Scientist: The binder covers a short helical stretch and several neighbouring loops on a cytochrome c from Sinomicrobium.

The target sequence is MVTACKNSAEKKDTKMSVTTGEDGTKPGERKQESTSYPEGEKIYRQYCATCHQANGSGVPNLNPPLHKTDYVTGDKTRLIAIVLNGSDSGLEVNGQTYANVMPPHGFLDDRQVAQVLSYIRTSFGNTAGPVAKEEVRAVRDSK

The starting binder is SKEERKKRRLMKTYLNLAEYYLENEDYDMFELVKKMVRYFFKEKKDRKEFRKELKKVKKRVKKKLAQ

Backbone model:
Amino acid sequence: MVTACKNSAEKKDTKMSVTTGEDGTKPGERKQESTSYPEGEKIYRQYCATCHQANGSGVPNLNPPLHKTDYVTGDKTRLIAIVLNGSDSGLEVNGQTYANVMPPHGFLDDRQVAQVLSYIRTSFGNTAGPVAKEEVRAVRDSK
Amino acid sequence: SKEERKKRRLMKTYLNLAEYYLENEDYDMFELVKKMVRYFFKEKKDRKEFRKELKKVKKRVKKKLAQ
């Protein structure tokens, strides 16, 4: 087998003898983690980073982090609703209360919301699935 | 009114962020805060109120950084 092995997360069995250094690819030199959602990243920098910072850490006691929080990696409908409608009061995240509110982002269209949420759900150490624009439309149309 | 209450909370949010970024001397992020205020507060009276409160924040931060 001469194909480079990219899926080492399972760590199973018999590919042990493969020397990946011979193909010129080395661990740590090239990130395969991507800007799979470059439009989403741009939207994040424009509208979200003020509160959550470029690295998704939030601001202590003021705005929550985006790393592996139930809001980010959990129910998509809830996440979409928070982004579209904002919040009227601070949220509790991972057992901590944050004082600031989130402004509504309903001015973003369905595709833009899907792109930024897909970026968030796959960044900052998250490995959640993407958000489709049809899922955003469904939340926006629900009454 | 619910709209006025939401507006006050959002203004407080951005004043809190302004104070945080000024205290940490992150002036690029402070400028982004001001940009977001202009975007979310369309009425001149609200932007004037923000600037009035921001003067108080800046005075408070100046004292903290001088110590």
């Amino acid at each position: 087998m001469v194909t480079a092995c990219k899926n080492s997360a399972e760590k199973k069995d018999t590919k042990m003898s493969v020397t990946t250094g011979e193909d010129g690819t080395k661990p740590g030199e090239r990130k395969q983690e991507s800007t799979s959602y470059p439009e989403g990243e741009k939207i994040y920098r424009q509208y979200c980073a003020t509160c959550h910072q470029a690295n998704g850490s939030g601001v202590p006691n003021l705005n929550p982090p985006l790393h592996k929080t139930d809001y980010v990696t959990g129910d998509k409908t809830r996440l979409i609703a928070i982004v579209l409608n904002g919040s009227d009061s601070g949220l509790e995240v991972n057992g901590q209360t944050y004082a600031n509110v989130m402004p509504p982002h309903g001015f973003l269209d369905d595709r833009q919301v899907a792109q930024v949420l897909s970026y968030i759900r796959t960044s900052f150490g998250n490995t959640a699935g993407p958000v489709a624009k049809e899922e955003v439309r469904a939340v926006r149309d629900s009454k | 009114s619910k709209e006025e209450r939401k507006k006050r909370r959002l203004m407080k949010t951005y004043l809190n962020l302004a104070e945080y970024y000024l205290e940490n001397e992150d002036y690029d992020m402070f400028e982004l805060v001001k940009k977001m205020v202009r975007y979310f507060f369309k009425e001149k009276k609200d932007r004037k109120e923000f600037r009035k409160e921001l003067k108080k924040v800046k005075k408070r931060v100046k004292k903290k950084l001088a110590q």

Colleague: That surface mixes aromatic rings, prolines and small polar side chains, and the binder meets it with its first two helices. All structures and binding outcomes here are predicted, not measured.

Scientist: Is it true that L17Y binds more poorly than the starting design, our reference?

Colleague: Yes, far more poorly, by prediction. Leu17, in the binder's first helix, rests against the target's Thr50, Cys51 and Val59. With tyrosine, no reliable binding arrangement emerges, suggesting that this spot cannot accommodate a large ring with a polar tip.

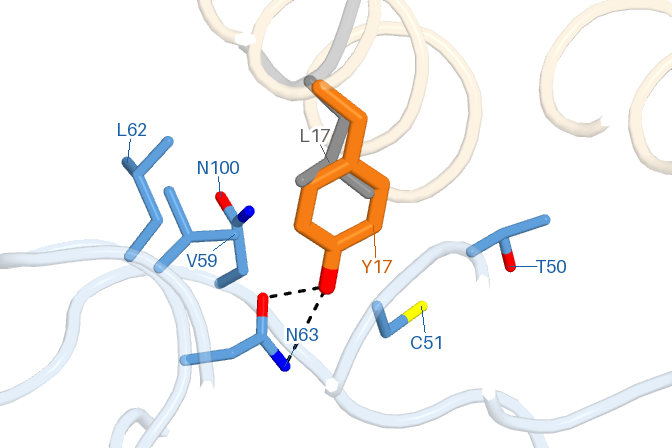
L17Y near target Thr50, Cys51 and Val59, with the old side chain gray, the new one orange and target residues blue. Here and below, any dashes link polar atoms that lie close in one sampled model; a bond that most other predictions lack is treated as absent in the text.

Scientist: What happens to binding with Y20A?

Colleague: Predicted binding deteriorates sharply. The binder's Tyr20, a turn further along, lies against the target's Val59 and Pro60, and the alanine candidate finds no dependable placement. A methyl group probably cannot replace the broad nonpolar face that the ring offers this loop.

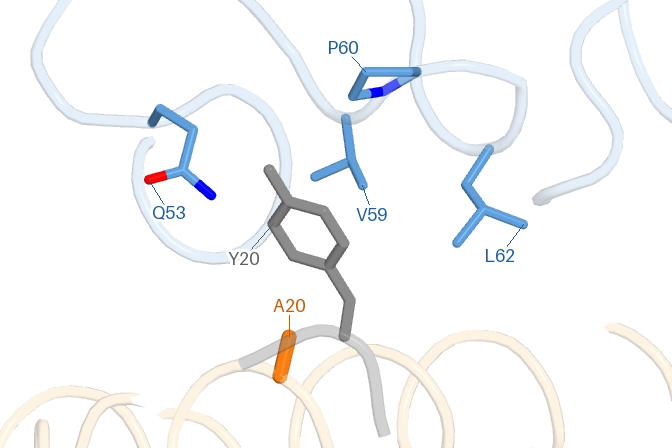
Y20A beside target Val59 and Pro60.

Scientist: Can you estimate whether T13N/Y39W improves, impairs or maintains binding?

Colleague: It is predicted to impair it. Like the threonine, binder Asn13 touches the target's Asn100 and hydrogen-bonds to its Val101 backbone. In the second helix, Trp39 keeps the tyrosine's partners, target Tyr47 and Phe107. These unchanged contacts don't explain the decline, and either substitution could be responsible.

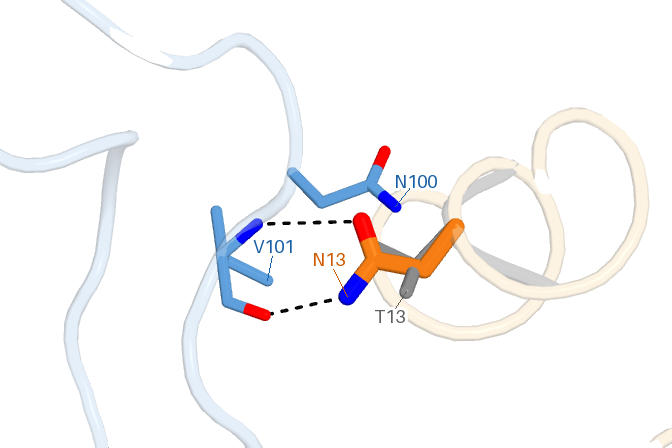
T13N near target Asn100 and Val101, with the old binder overlaid on the new pose.

Scientist: Would Y39F alone be a gain or a loss?

Colleague: A predicted gain. Binder Phe39 still meets the target's Tyr47 and Phe107, and only the hydroxyl is gone. Perhaps this aromatic patch prefers a ring of the same size with no polar group to satisfy. This candidate becomes the reference.

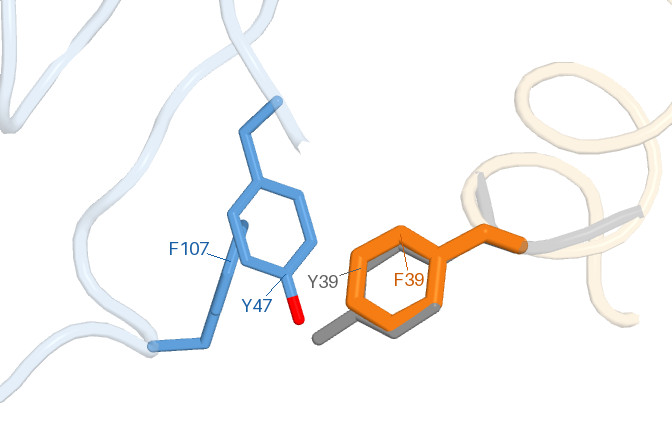
Y39F beside target Tyr47 and Phe107.

Scientist: Am I right to suspect that L17D/V33Y weakens binding?

Colleague: Yes, the predicted loss is large. Binder Leu17 and Val33 both touch the target's Thr50 in the reference, but this candidate has no convincing bound structure. Aspartate brings charge to a largely nonpolar spot, and tyrosine may crowd Thr50, though their effects cannot be separated.

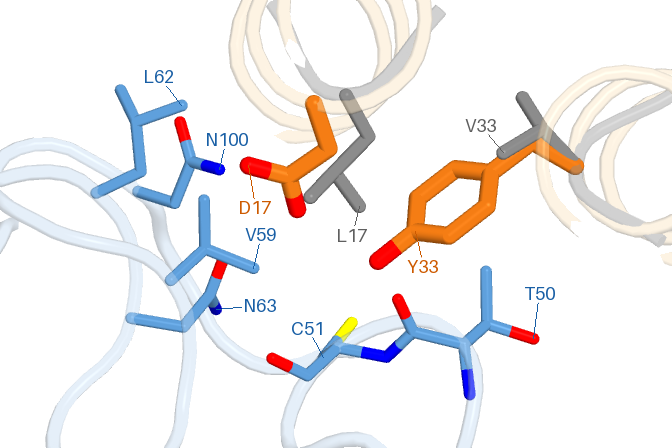
L17D/V33Y near target Thr50, Cys51 and Val59, with the candidate overlaid on the earlier design's pose.

Scientist: How does binding respond to N16Q?

Colleague: It is expected to deteriorate badly. Asn16, in the binder's first helix, touches the target's Leu62 and hydrogen-bonds to its Asn100. Glutamine keeps the Leu62 contact but loses the bond, while binder Leu17 and Val33 lose touch with target Thr50. One extra methylene apparently misplaces the amide and unsettles the wider fit.

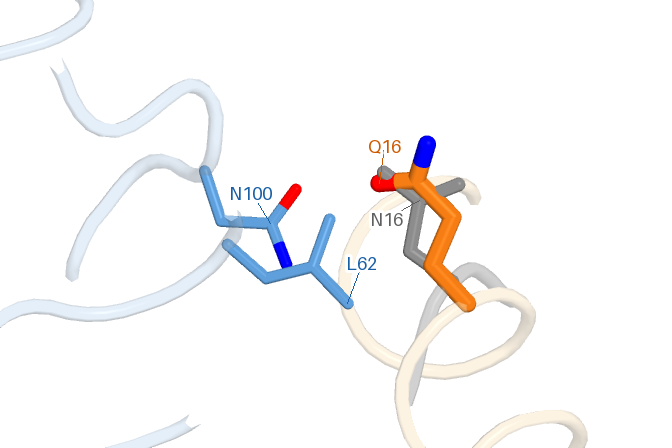
N16Q beside target Leu62 and Asn100.

Scientist: What is your estimate for Y21L/F40W?

Colleague: It likely impairs modelled binding. The binder's Tyr21 hydrogen-bonds to the backbone of target Thr50, whereas leucine has no hydroxyl and merely grazes target Gln53. Binder Trp40 keeps the phenylalanine's contacts with target Pro103 and Phe107 and adds His105, but binder Leu17 slips off Thr50. The lost bond is a plausible cause, although the larger ring may contribute.

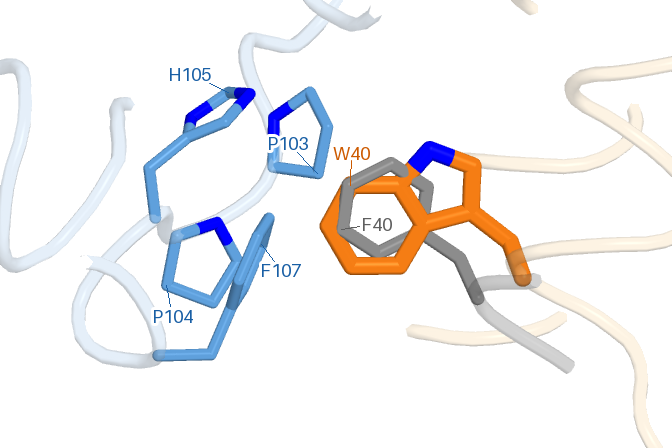
F40W among target Pro103, His105 and Phe107.

Scientist: Is K6N/L10I a gain or a loss?

Colleague: Neither, in the prediction. Early in the binder's first helix, Asn6 gives up the lysine's salt bridge to target Asp88. Ile10 keeps the leucine's contact with target Pro103 but not Val101, and binder Tyr14 now reaches Pro103 too. Either the lost contacts matter little or the new one compensates. The reference stays.

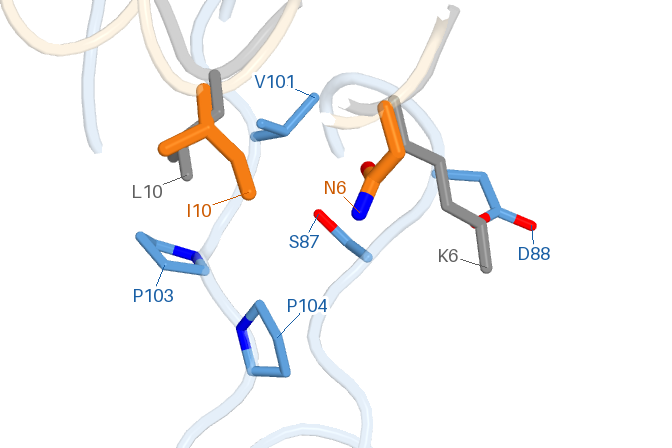
K6N/L10I near target Asp88, Val101 and Pro103.

Scientist: Is it true that R9E binds more poorly than the reference?

Colleague: No, predicted binding is comparable. The binder's Arg9 hydrogen-bonds to the backbone of target Asp88 and leans on Val101. Glutamate keeps the Val101 contact, but loses the bond and puts a negative charge near Asp88. Water may screen that repulsion. Arg9 stays.

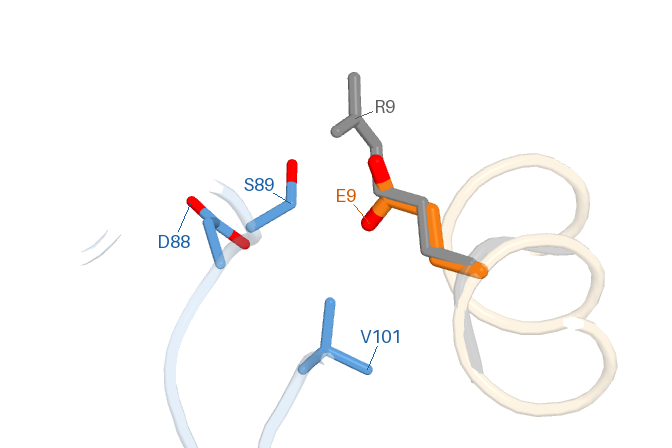
R9E near target Asp88 and Val101.

Scientist: What happens when the binder carries L32S/K48A?

Colleague: Predicted binding improves. In the binder's second helix, Leu32 simply rests against target Thr50, whereas serine hydrogen-bonds to it. Position 48, in the third helix, has no lasting target contact as lysine or alanine, and binder Met36 loses touch with target Tyr47. The new bond may explain the gain, but alanine could also help by favoring the helix. Both substitutions enter the reference.

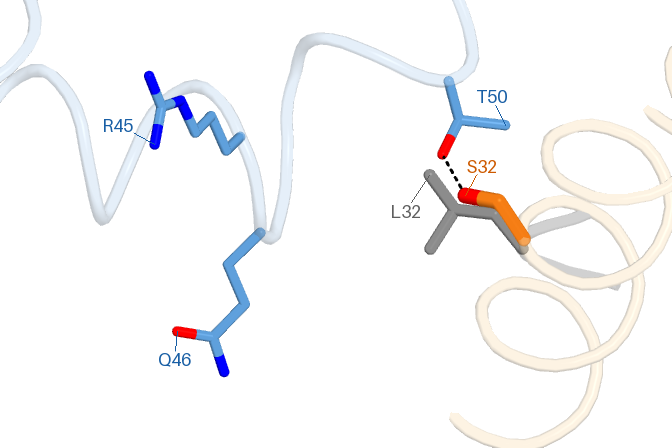
L32S near target Gln46 and Thr50.

Scientist: Would you expect M11L to improve, impair or maintain binding?

Colleague: It is predicted to maintain it. Position 11 lies in the binder's first helix, but neither methionine nor leucine engages the target consistently, so this nonpolar exchange probably goes unnoticed at the interface. It is not kept.

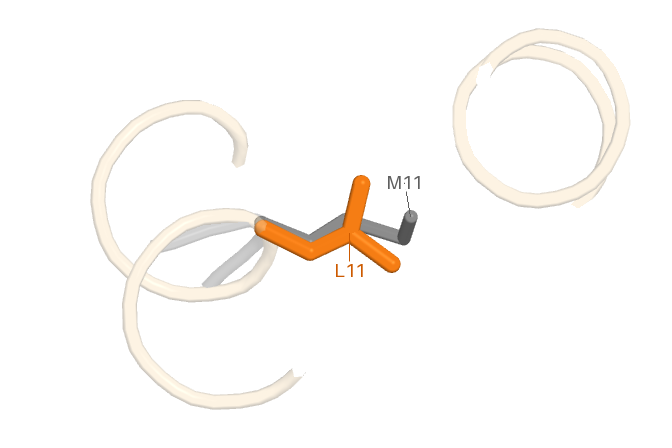
M11L, with no target residue close enough to draw.

Scientist: Would F40I be a gain or a loss?

Colleague: A predicted loss. The binder's Phe40 spans the target's Pro103 and Phe107, while isoleucine only brushes Pro103. Binder Thr13 gains a backbone hydrogen bond to target Asn100, evidently without making up the difference. The shorter, branched side chain seems unable to cover the patch as phenylalanine does.

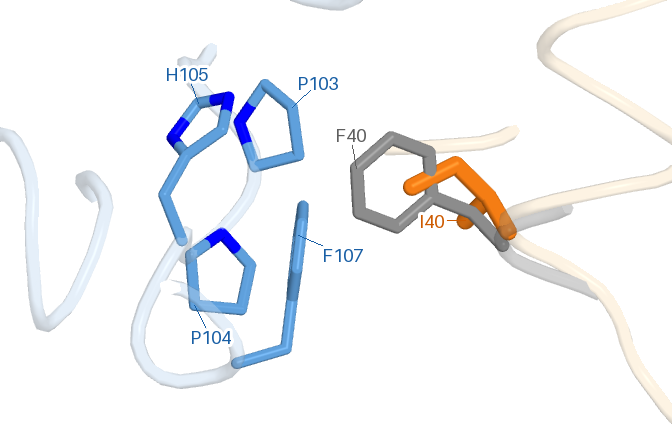
F40I near target Pro103 and Phe107.

Scientist: Does L17K/F39Y bind more poorly than the reference?

Colleague: Yes, much more poorly in the model. In the reference, binder Leu17 sits against target Cys51 and Val59, and Phe39 against target Tyr47 and Phe107. This candidate settles into no trustworthy arrangement. Restoring Tyr39 reverses an earlier gain, but the starting design tolerates that residue, so a charged lysine at position 17 is the likelier main cause.

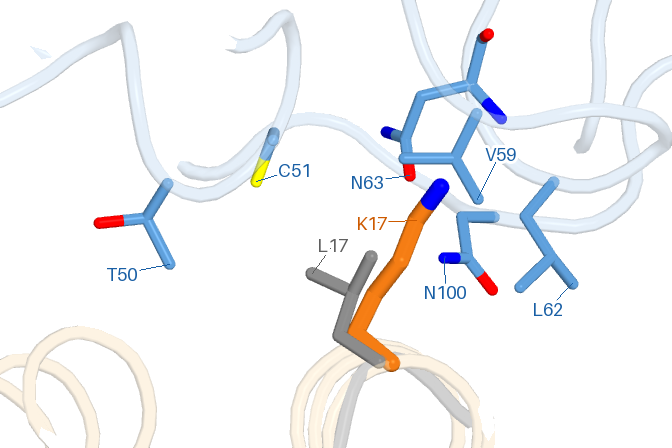
L17K near target Cys51 and Val59, with the candidate overlaid on the earlier design's pose.

Scientist: What does N24Q/K52R do to binding?

Colleague: Predicted binding stays level. Binder positions 24, in the first helix, and 52, in the third, make no persistent target contact before or after. Each substitution also preserves its chemistry, amide or positive charge, so little change is unsurprising. Neither is adopted.

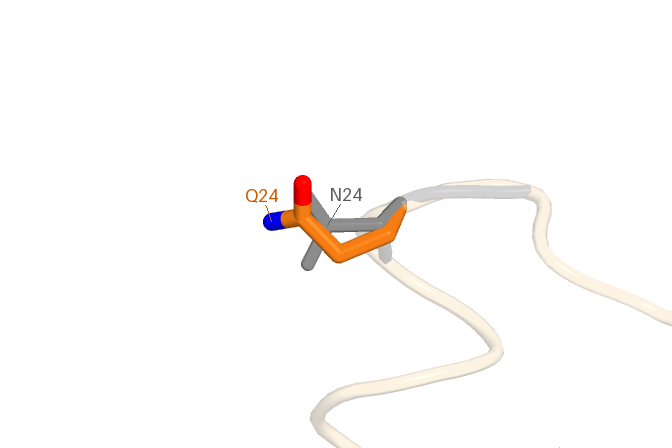
N24Q, with no target residue near enough to show.

Scientist: How would you estimate the effect of M11L/K12Q?

Colleague: It likely maintains computed binding. Binder position 11 again stays clear of the target. Its neighbour Lys12 only skims target Asn100, and glutamine has no regular partner, so that glancing touch appears dispensable. The reference is unchanged.

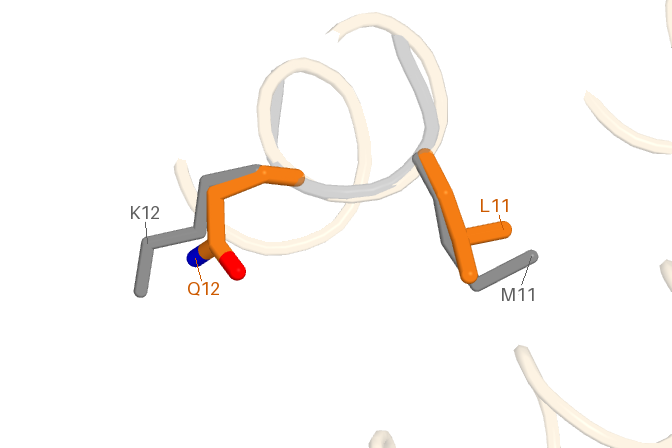
M11L/K12Q, with no target residue within drawing distance.

Scientist: Is N16V/Y21M a gain or a loss?

Colleague: A large predicted loss. Binder Val16 still touches target Leu62 but cannot form the asparagine's hydrogen bond to Asn100. Binder Met21 loses the tyrosine's bond to the target's Thr50 backbone and only lightly meets Thr50, Gln53 and Val59. Nonpolar contact seems a poor replacement for these bonds, though each substitution's share is unknown.

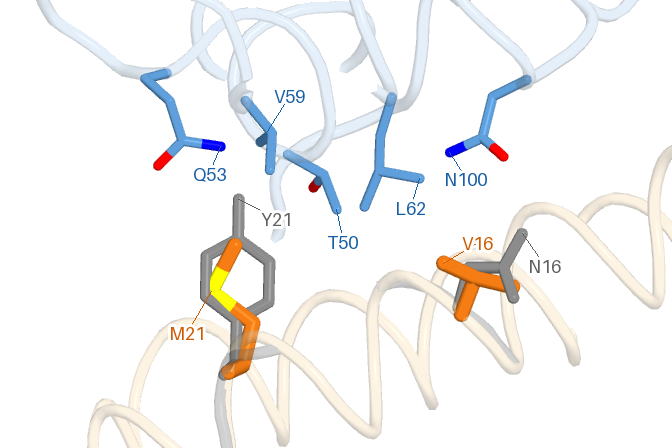
N16V/Y21M near target Thr50, Leu62 and Asn100, with the old binder overlaid on the new pose.

Scientist: Which design comes out best overall?

Colleague: The one carrying L32S/Y39F/K48A. It is predicted to bind far better than the starting design, with a confidently modelled interface.

Its sequence is SKEERKKRRLMKTYLNLAEYYLENEDYDMFESVKKMVRFFFKEKKDRAEFRKELKKVKKRVKKKLAQ

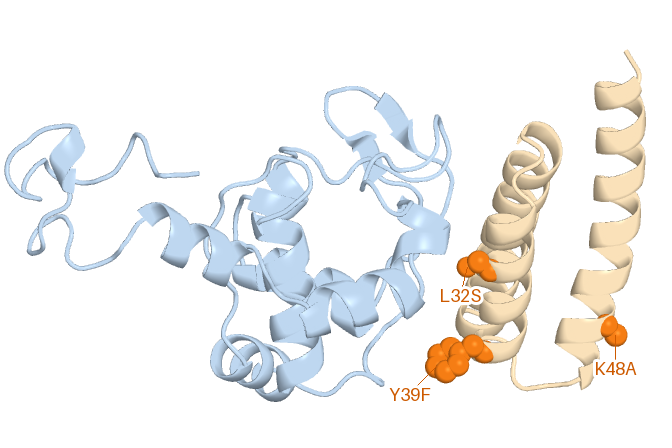
The whole final complex, with the target pale blue, the binder pale orange and side chains that differ from the start as orange spheres.

Scientist: So what does this target want from a binder?

Colleague: The predictions favor closely fitted nonpolar side chains alongside well-placed hydrogen bonds. On the binder's first helix, they favor Leu17 against target Cys51 and Val59, the ring of Tyr20 over Val59 and Pro60, and Asn16 bonding to Asn100. Tyr21, bonding to the target's Thr50 backbone, also looks worth keeping, though it is only ever changed alongside another residue.

On the second helix, they favor phenylalanine at 39, against target Tyr47 and Phe107, and at 40, against Pro103 and Phe107. A small hydrogen-bonding serine at 32 suits target Thr50, with the caveat that its gain comes together with Ala48. Binder positions 6, 9 to 12, 24 and 52 tolerate the substitutions tried.

The predictions argue against a bulky ring at binder position 17, and probably against either charge there. They also discourage shrinking Tyr20, exchanging Phe40 for a branched aliphatic residue, or replacing Asn16, even with a close relative like glutamine.